# Shaping a minibinder along a strand of the aspartate carbamoyltransferase regulatory subunit

A phenylalanine projects from a helix beside a largely hydrophobic strand in our target, the aspartate carbamoyltransferase regulatory subunit from Eubacteriales. Here we follow variants of a 78-residue minibinder modelled against that site. All structures and effects below are computed predictions, plausible but untested by experiment.

Target sequence: MLKITTIKKGIVMDHIKAGTGIKIFNHLELDKVEYPVALIMNVESSKLGRKDIIKIEDNVSLDYTFLRLLSPSITINIVEDERIVDKIKPTLPEKVVNIISCRNPRCITTIEKDIPQVFNLTSKAKGVYRCDYCYETSEFCNL

Starting binder sequence: QAVVELELPERVSRRQQLFRFRHRGRRYLLLIGFSSPPPRPRPRVRISVDDDFNFDFDELARAFGVEKVRAIIIVQLQ

Computed backbone of the complex, before any changes:
Amino acid sequence: MLKITTIKKGIVMDHIKAGTGIKIFNHLELDKVEYPVALIMNVESSKLGRKDIIKIEDNVSLDYTFLRLLSPSITINIVEDERIVDKIKPTLPEKVVNIISCRNPRCITTIEKDIPQVFNLTSKAKGVYRCDYCYETSEFCNL
Amino acid sequence: QAVVELELPERVSRRQQLFRFRHRGRRYLLLIGFSSPPPRPRPRVRISVDDDFNFDFDELARAFGVEKVRAIIIVQLQ
């Protein structure tokens, strides 16, 4: 039996803020895949206090594009032969559609459901996005 | 590695069963998703759990009489 940070081969997503792992699980549709997946929720973490972990026991190709928006502290470890062979820190995408929501309660996108919620990255260094409709900005970890 | 005994599941759906167990002073919820409905309910199922929650998915599939276990969700409750 492999350890939580060491599986035989696959992907270990670690340092997921507790409670956000299910968002990643659903975003990646991991309930519908044919390979084994484990979601471990609300365990102790020295870095975060509490965390979630996702273990995927196959080296499949996944789209990491939005994972950092879903859980800002996420680390992604690629494992082969019970060893981490690569570490991926997802970048912030330049444009995001219907992934995050505007925090301005007066923005029409929070009022009308038919309007897509579109954000553009305005500061890569600070991780700041701007809502395309109301032009309010926010750091990605606050969205 | 420890062996825990899972007792009568709460059936969530044909392909999902929910268990509660205790391990080393902590309580857990365990949701297991199967590739197909298990052929019959079992009153008790024994599984191996280590401290890092590494599961032997083949062992689980044999214990439940299914071809595959697709997913596990485990939640530490305190």
């Amino acid at each position: 039996m492999l350890k939580i940070t060491t599986i035989k081969k696959g992907i270990v997503m670690d340092h997921i803020k507790a409670g956000t792992g299910i968002k990643i699980f659903n975003h990646l549709e991991l309930d519908k895949v044919e390979y084994p997946v484990a979601l471990i929720m609300n365990v102790e973490s020295s870095k975060l206090g509490r965390k979630d972990i996702i273990k995927i026991e196959d080296n499949v190709s996944l789209d990491y594009t939005f994972l950092r928006l879903l859980s800002p502290s996420i680390t992604i470890n690629i494992v082969e032969d019970e060893r981490i062979v690569d570490k991926i820190k997802p970048t912030l995408p330049e444009k995001v559609v219907n992934i995050i929501s505007c925090r301005n309660p007066r923005c029409i996108t929070t009022i009308e459901k038919d309007i897509p919620q579109v954000f553009n990255l305005t500061s890569k260094a600070k991780g700041v996005y701007r809502c395309d409709y109301c032009y309010e900005t926010s750091e990605f970890c606050n969205l | 590695q420890a062996v825990v005994e899972l007792e009568l599941p709460e059936r969530v759906s044909r392909r999902q069963q929910l268990f509660r167990f205790r391990h080393r002073g902590r309580r857990y919820l365990l949701l297991i998703g199967f590739s197909s409905p298990p052929p019959r309910p079992r009153p008790r199922v024994r599984i191996s759990v280590d401290d890092d929650f590494n599961f032997d998915f083949d062992e689980l599939a044999r214990a439940f009489g299914v071809e595959k276990v697709r997913a596990i969700i485990i939640v530490q409750l305190q």

The binder's sixth strand pairs with target residues V37 to N42 through backbone hydrogen bonds from R70, I72, I74 and Q76. Its loop at positions 52 to 54 and its first helix add further contacts. Each variant is made from, and compared with, the best design so far, called the reference. Changes are always in the binder.

## The flanks of the paired strands

R26L removes a fourth-strand arginine that forms a salt bridge with target E44. Predicted binding stays about the same, and the starting design remains the reference. Leucine finds no steady partner, suggesting that the bridge contributes little, as is common when water competes for the charges.

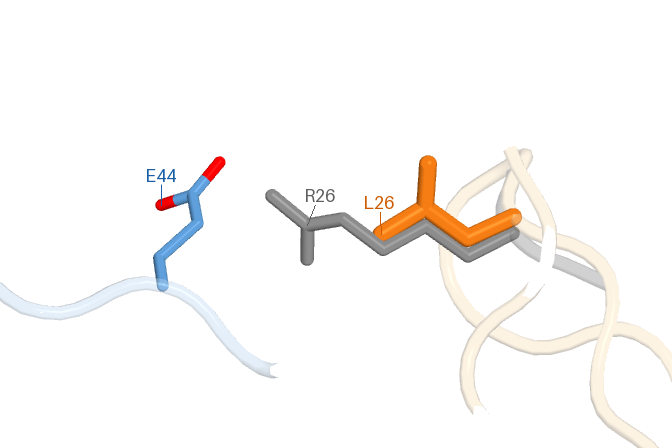
R26L beside target E44, with the old side chain gray, the new one orange and the target blue. In every panel, a dashed line is a polar contact in that particular model; a bond that most other predictions lack is treated as absent in the text.

D56W puts tryptophan in place of a loop aspartate with no lasting target contact. This is predicted to weaken binding. Tryptophan makes no steady contact either, and the binder shifts: its Y28 reaches target L2, while its F53 and N54 lose target I40 and K55. The bulky ring may disturb the loop's shape.

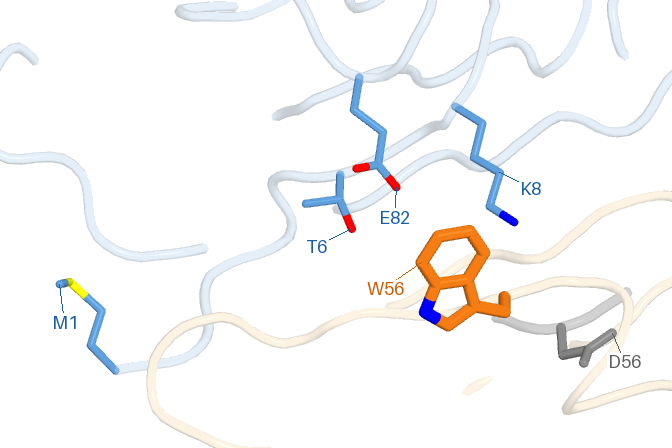
D56W with target M1, T6, K8 and E82.

F55Y+A71G changes a loop phenylalanine that grazes target E57 and a sixth-strand alanine that grazes target V37. The pair is predicted to weaken binding greatly, leaving no reliable placement for the binder. Glycine's flexibility could loosen the pairing strand, though the two effects are not separated here.

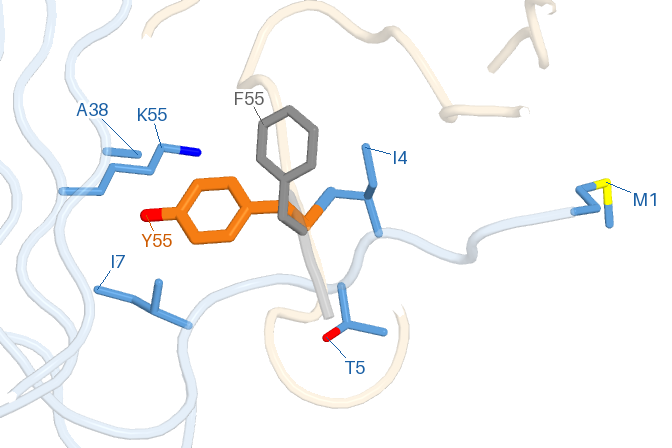
F55Y among target I4, T5, I7, A38 and K55.

N54M+I72Y replaces a loop asparagine hydrogen-bonded to target K55, plus an isoleucine that pairs with target V37 and L39 and rests against A38. Predicted binding weakens sharply, and the complex has no dependable arrangement. A lost polar bond, added bulk or their combination could be responsible.

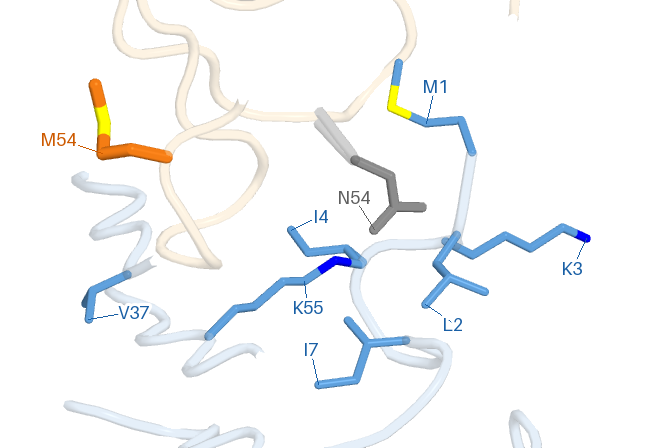
N54M, with the variant laid onto the earlier design's pose, near target K3, I4, I7 and K55.

S48T+F57H alters a fifth-strand serine without a steady partner and a first-helix phenylalanine lying against target P36. Together they are predicted to strengthen binding, and this variant becomes the reference. Histidine keeps the P36 contact, while threonine stays unengaged. Binder A71 now meets target F25, and binder R70 loses its backbone bond to target V37. A subtly different fit may explain the gain, which belongs to the pair.

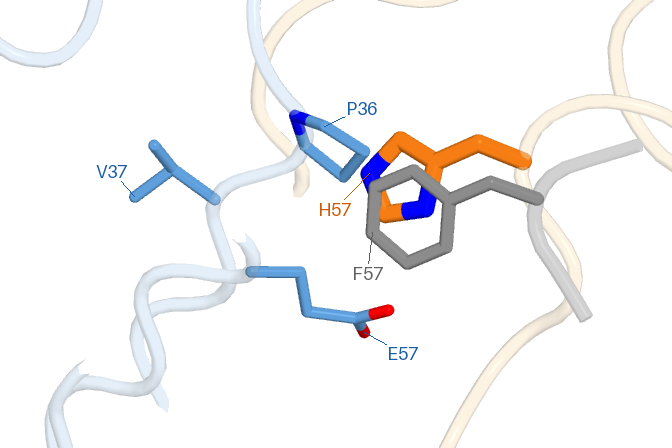
F57H beside target P36, V37 and E57.

## The sixth strand and the surface around target F25

I72Y, now alone, replaces the isoleucine resting on target A38. Predicted binding is essentially unchanged, so it is not kept. Tyrosine preserves that contact and the backbone bonds to target V37 and L39, although binder A71 and I73 lose touch with target F25. This tolerance suggests that the N54M+I72Y result arises from methionine or from the combination, with the caution that the reference differs.

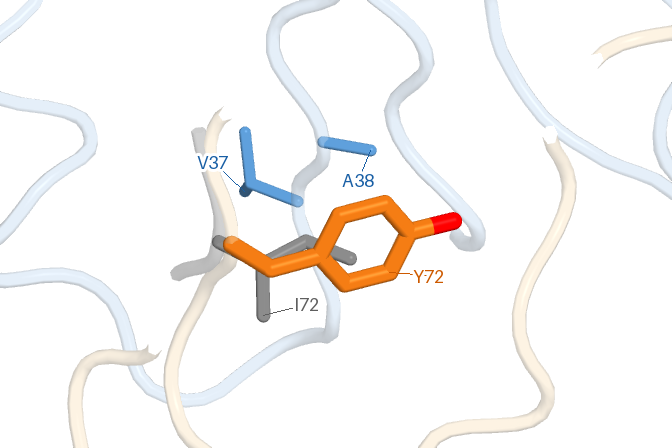
I72Y next to target V37 and A38.

K68N+A71L exchanges a loop lysine, salt-bridged to target E34, and the alanine touching target F25. The variant is predicted to weaken binding. Leucine reaches both F25 and V37 on the target, but asparagine has no steady partner and the binder shifts. Losing the bridge may outweigh the added hydrophobic contact, or leucine's branched shape may fit poorly.

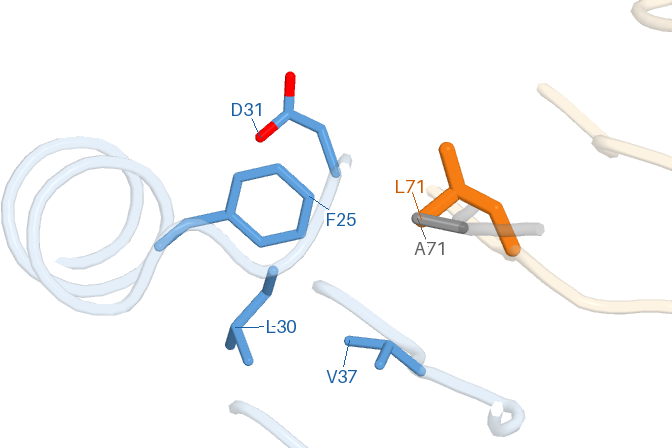
A71L facing target F25, L30, D31 and V37.

T48S+A71F restores serine at a position with no steady contact and replaces the same alanine beside target F25 with an aromatic ring. This combination is predicted to strengthen binding and becomes the reference. The new F71 spans target F25, D31 and V37, and binder R70 regains its backbone bond to V37. The ring plausibly fills space that alanine leaves empty, although a contribution from serine cannot be excluded.

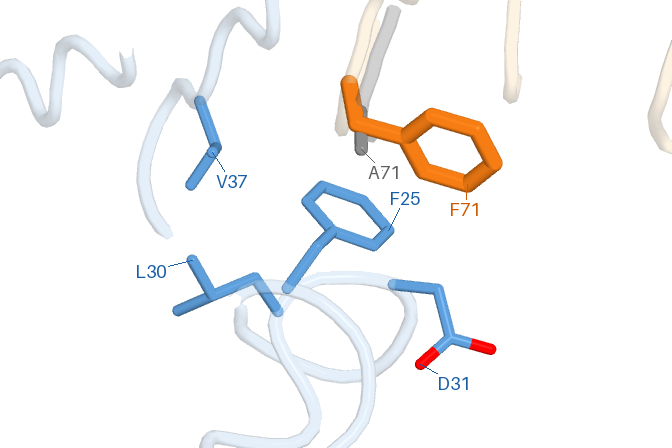
A71F facing target F25, L30, D31 and V37.

I73Y+I74W enlarges two central strand residues. The first touches target F25 and L39, while the second lies against target I40 and shares backbone bonds with L39 and M41. A large weakening of binding is predicted, with no trustworthy bound pose. One or both rings may be too big to let the strands pair.

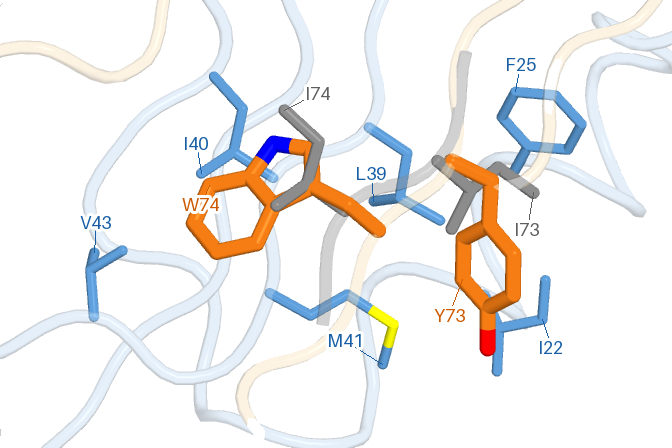
I73Y+I74W among target F25, L39, I40, M41 and V43.

F55S+F71I removes two rings, one in the loop with no steady target contact and one covering target F25, D31 and V37. The changes are predicted to weaken binding severely. Isoleucine retains D31 and V37, but neither it nor binder I73 reaches F25. Binder K68 and R70 also lose their salt bridges to target E34, despite new contacts elsewhere. Isoleucine's shorter reach may matter, as may lost support within the loop.

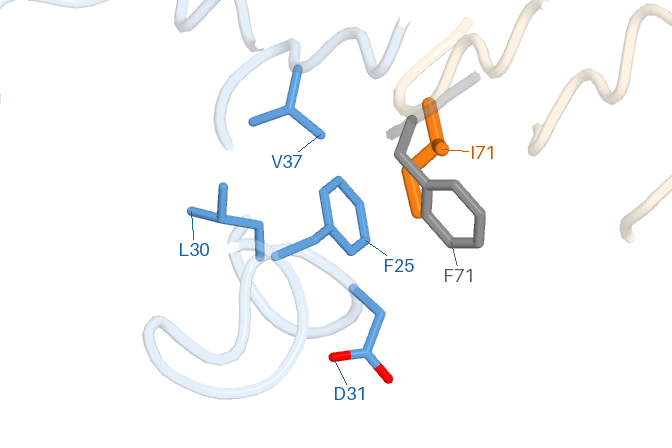
F71I with target F25, L30, D31 and V37.

F71M changes only the ring lying across target F25, D31 and V37. Methionine is predicted to weaken binding. It touches the same residues, while binder I73 loses target F25, a loss tolerated in the I72Y variant. The likelier explanation is that a flat, rigid ring fits this patch better than a flexible chain.

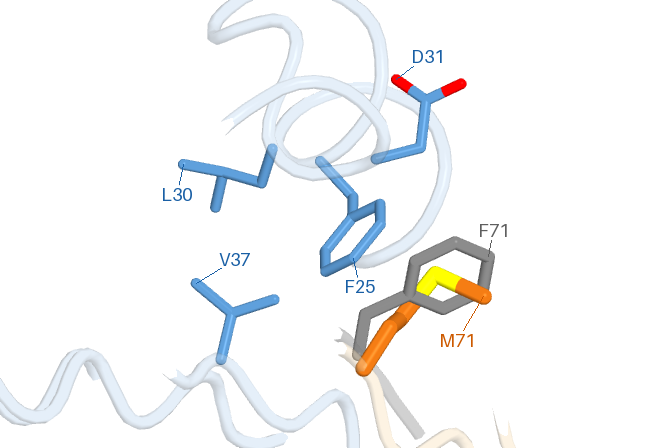
F71M with target F25, L30, D31 and V37.

R70K+I73T replaces an arginine that bridges to target E34 and bonds to the backbone of V33 and V37, along with the isoleucine against target F25 and L39. Predicted binding is much weaker. Lysine only brushes the target, and threonine contacts target L39 and M41 but misses F25. Both the lost bonds and a polar hydroxyl in hydrophobic surroundings could contribute.

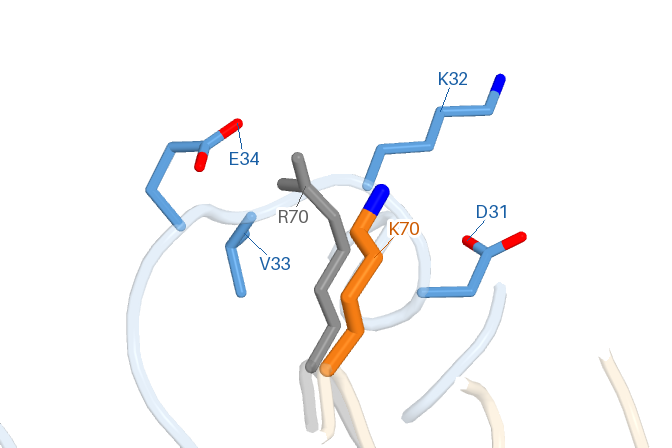
R70K near target D31, K32, V33 and E34.

## The binder loop and the surface around target I40

F55Y+I74M modifies the loop phenylalanine that lacks a steady partner and the strand isoleucine against target I40. No appreciable change in binding is predicted, and the reference stands. Methionine keeps the I40 contact and the strand pairing, while tyrosine skims target I4 and E57. Since F55Y is tolerated here, glycine becomes the likelier cause of the F55Y+A71G result.

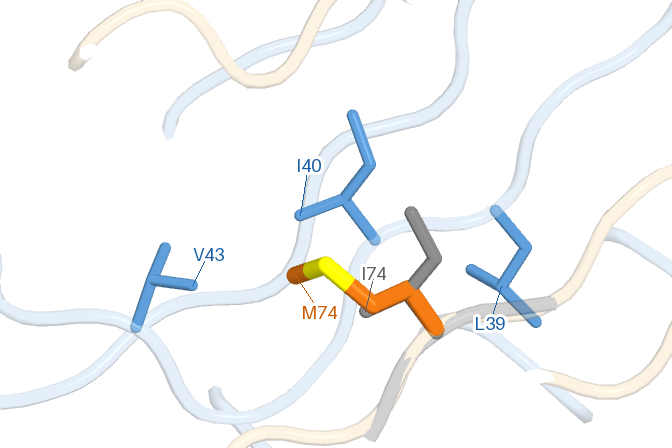
I74M beside target L39, I40 and V43.

N54R puts a long, positive side chain where asparagine hydrogen-bonds to target K55. Predicted binding holds roughly level, and the change is not carried forward. Arginine only grazes target T6, and binder F71 loses contact with target V37. The K55 bond thus seems dispensable, so its loss alone is unlikely to explain the N54M+I72Y result.

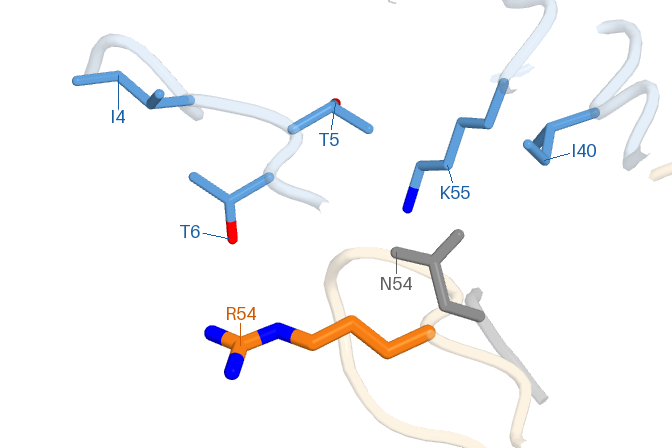
N54R among target I4, T5, T6, I40 and K55.

F53L trades the loop ring resting on target I40 for a smaller aliphatic side chain. This single change is predicted to strengthen binding and joins the reference. Leucine touches the same residue, so the contacts do not explain the gain. It may simply sit more comfortably against I40.

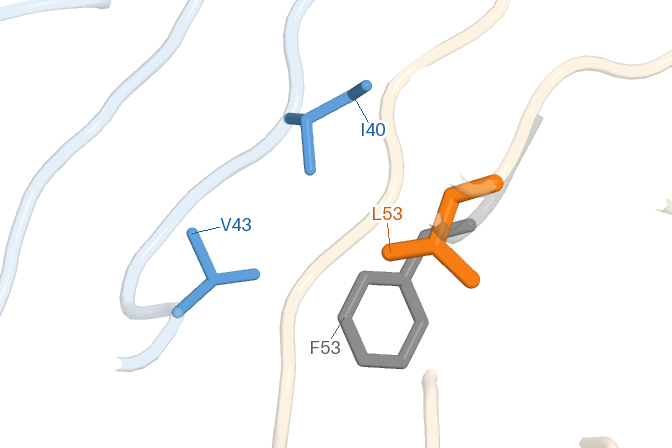
F53L beside target I40 and V43.

## The polar contacts at the rim

H57F+R70K changes the histidine lying against target P36 and V37 and the arginine salt-bridged to target E34. Binding is predicted to stay much the same, so the reference is retained. Phenylalanine touches only P36, and lysine makes a backbone bond to target V37 without the bridge. Unless the changes offset each other, neither old residue is essential, which points toward I73T in the R70K+I73T result.

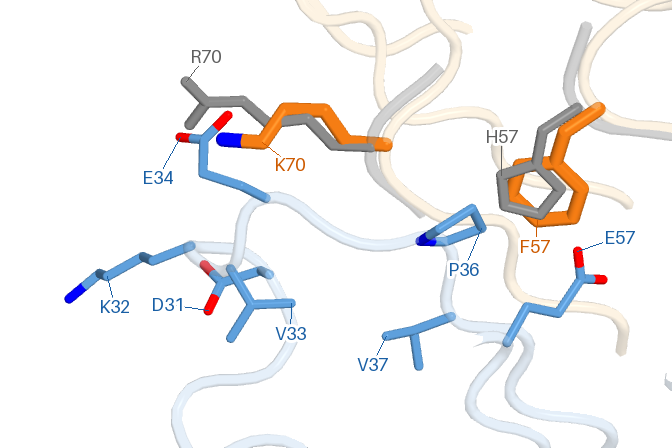
H57F+R70K with target V33, E34, P36, V37 and E57.

N54D+Q76P replaces the asparagine bonded to target T6 and K55 and a sixth-strand glutamine that hydrogen-bonds to target M41, N42 and E44 and touches V43. The pair is predicted to weaken binding. Aspartate gains a salt bridge to K55, but proline merely rests against M41 and N42. Binder R26 also loses its bridge to E44 and approaches the like-charged target R50. Proline lacks a backbone amide hydrogen, so it probably frays this end of the pairing.

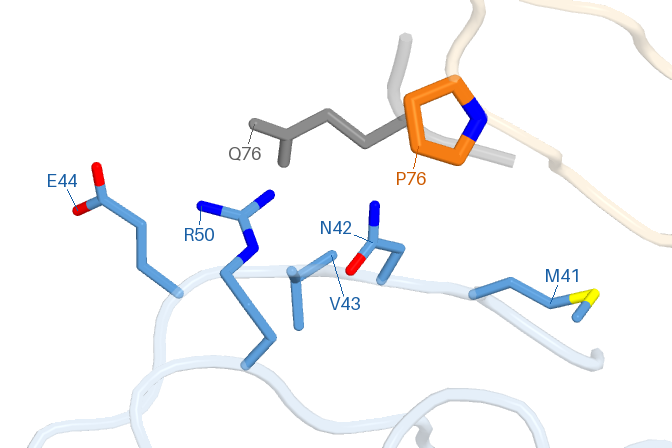
Q76P near target M41, N42, V43, E44 and R50.

D52L+K68R changes a loop aspartate that touches target T5 and makes a backbone hydrogen bond with target K55, plus the lysine bonded to both the backbone and side chain of target E34. Weaker binding is predicted. Leucine has no steady partner, and arginine keeps only the bond to E34's backbone. Binder F55 settles against target P36, V37 and A38, while binder L53 and N54 lose their contacts. Either loop rearrangement or the missing salt bridge could account for the decline.

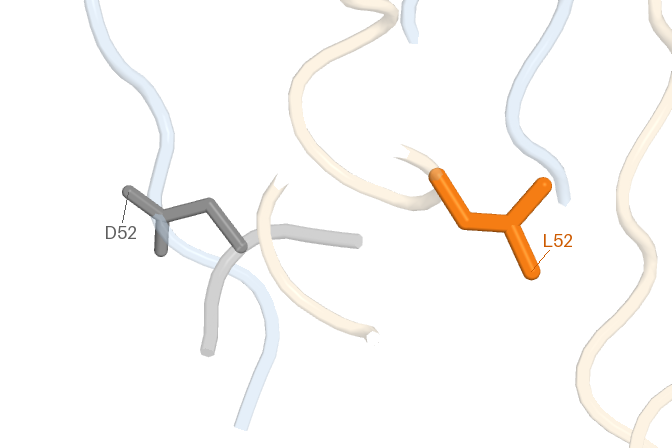
D52L, with the old binder laid onto the new pose and no target residue close enough to draw.

## The whole interface

The best design overall is the reference established by F53L. It differs from the start by F53L+F57H+A71F, which together are predicted to strengthen binding greatly, and its interface is modelled with confidence.

Final binder sequence: QAVVELELPERVSRRQQLFRFRHRGRRYLLLIGFSSPPPRPRPRVRISVDDDLNFDHDELARAFGVEKVRFIIIVQLQ

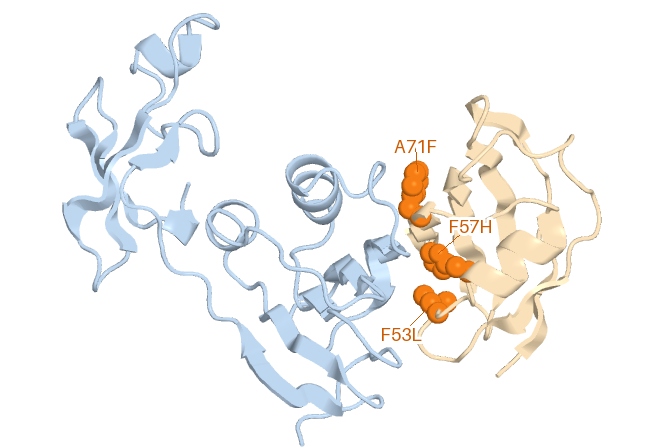
The final complex, with the target pale blue, the binder pale orange and the side chains that differ from the start as orange spheres.

The predictions favor a binder whose positions 72, 74 and 76 pair with the target backbone from V37 to N42, supported by well-fitted hydrophobic side chains. At binder position 71, they prefer phenylalanine across target F25, D31 and V37, with isoleucine at 73 against target F25 and L39. At binder position 53, leucine suits target I40 better than phenylalanine does. Tyrosine at 72 is tolerated, as is methionine at 74 alongside F55Y.

Around this core, the favored binder keeps D52 and D56 in its loop, a ring at 57 against target P36, and K68 near target E34. Its R26 and N54 side-chain bonds appear less important. The predictions argue against glycine or proline in the pairing strand, large aromatics at both 73 and 74, and small polar residues at 55 or 73, though each of these warnings rests on paired changes.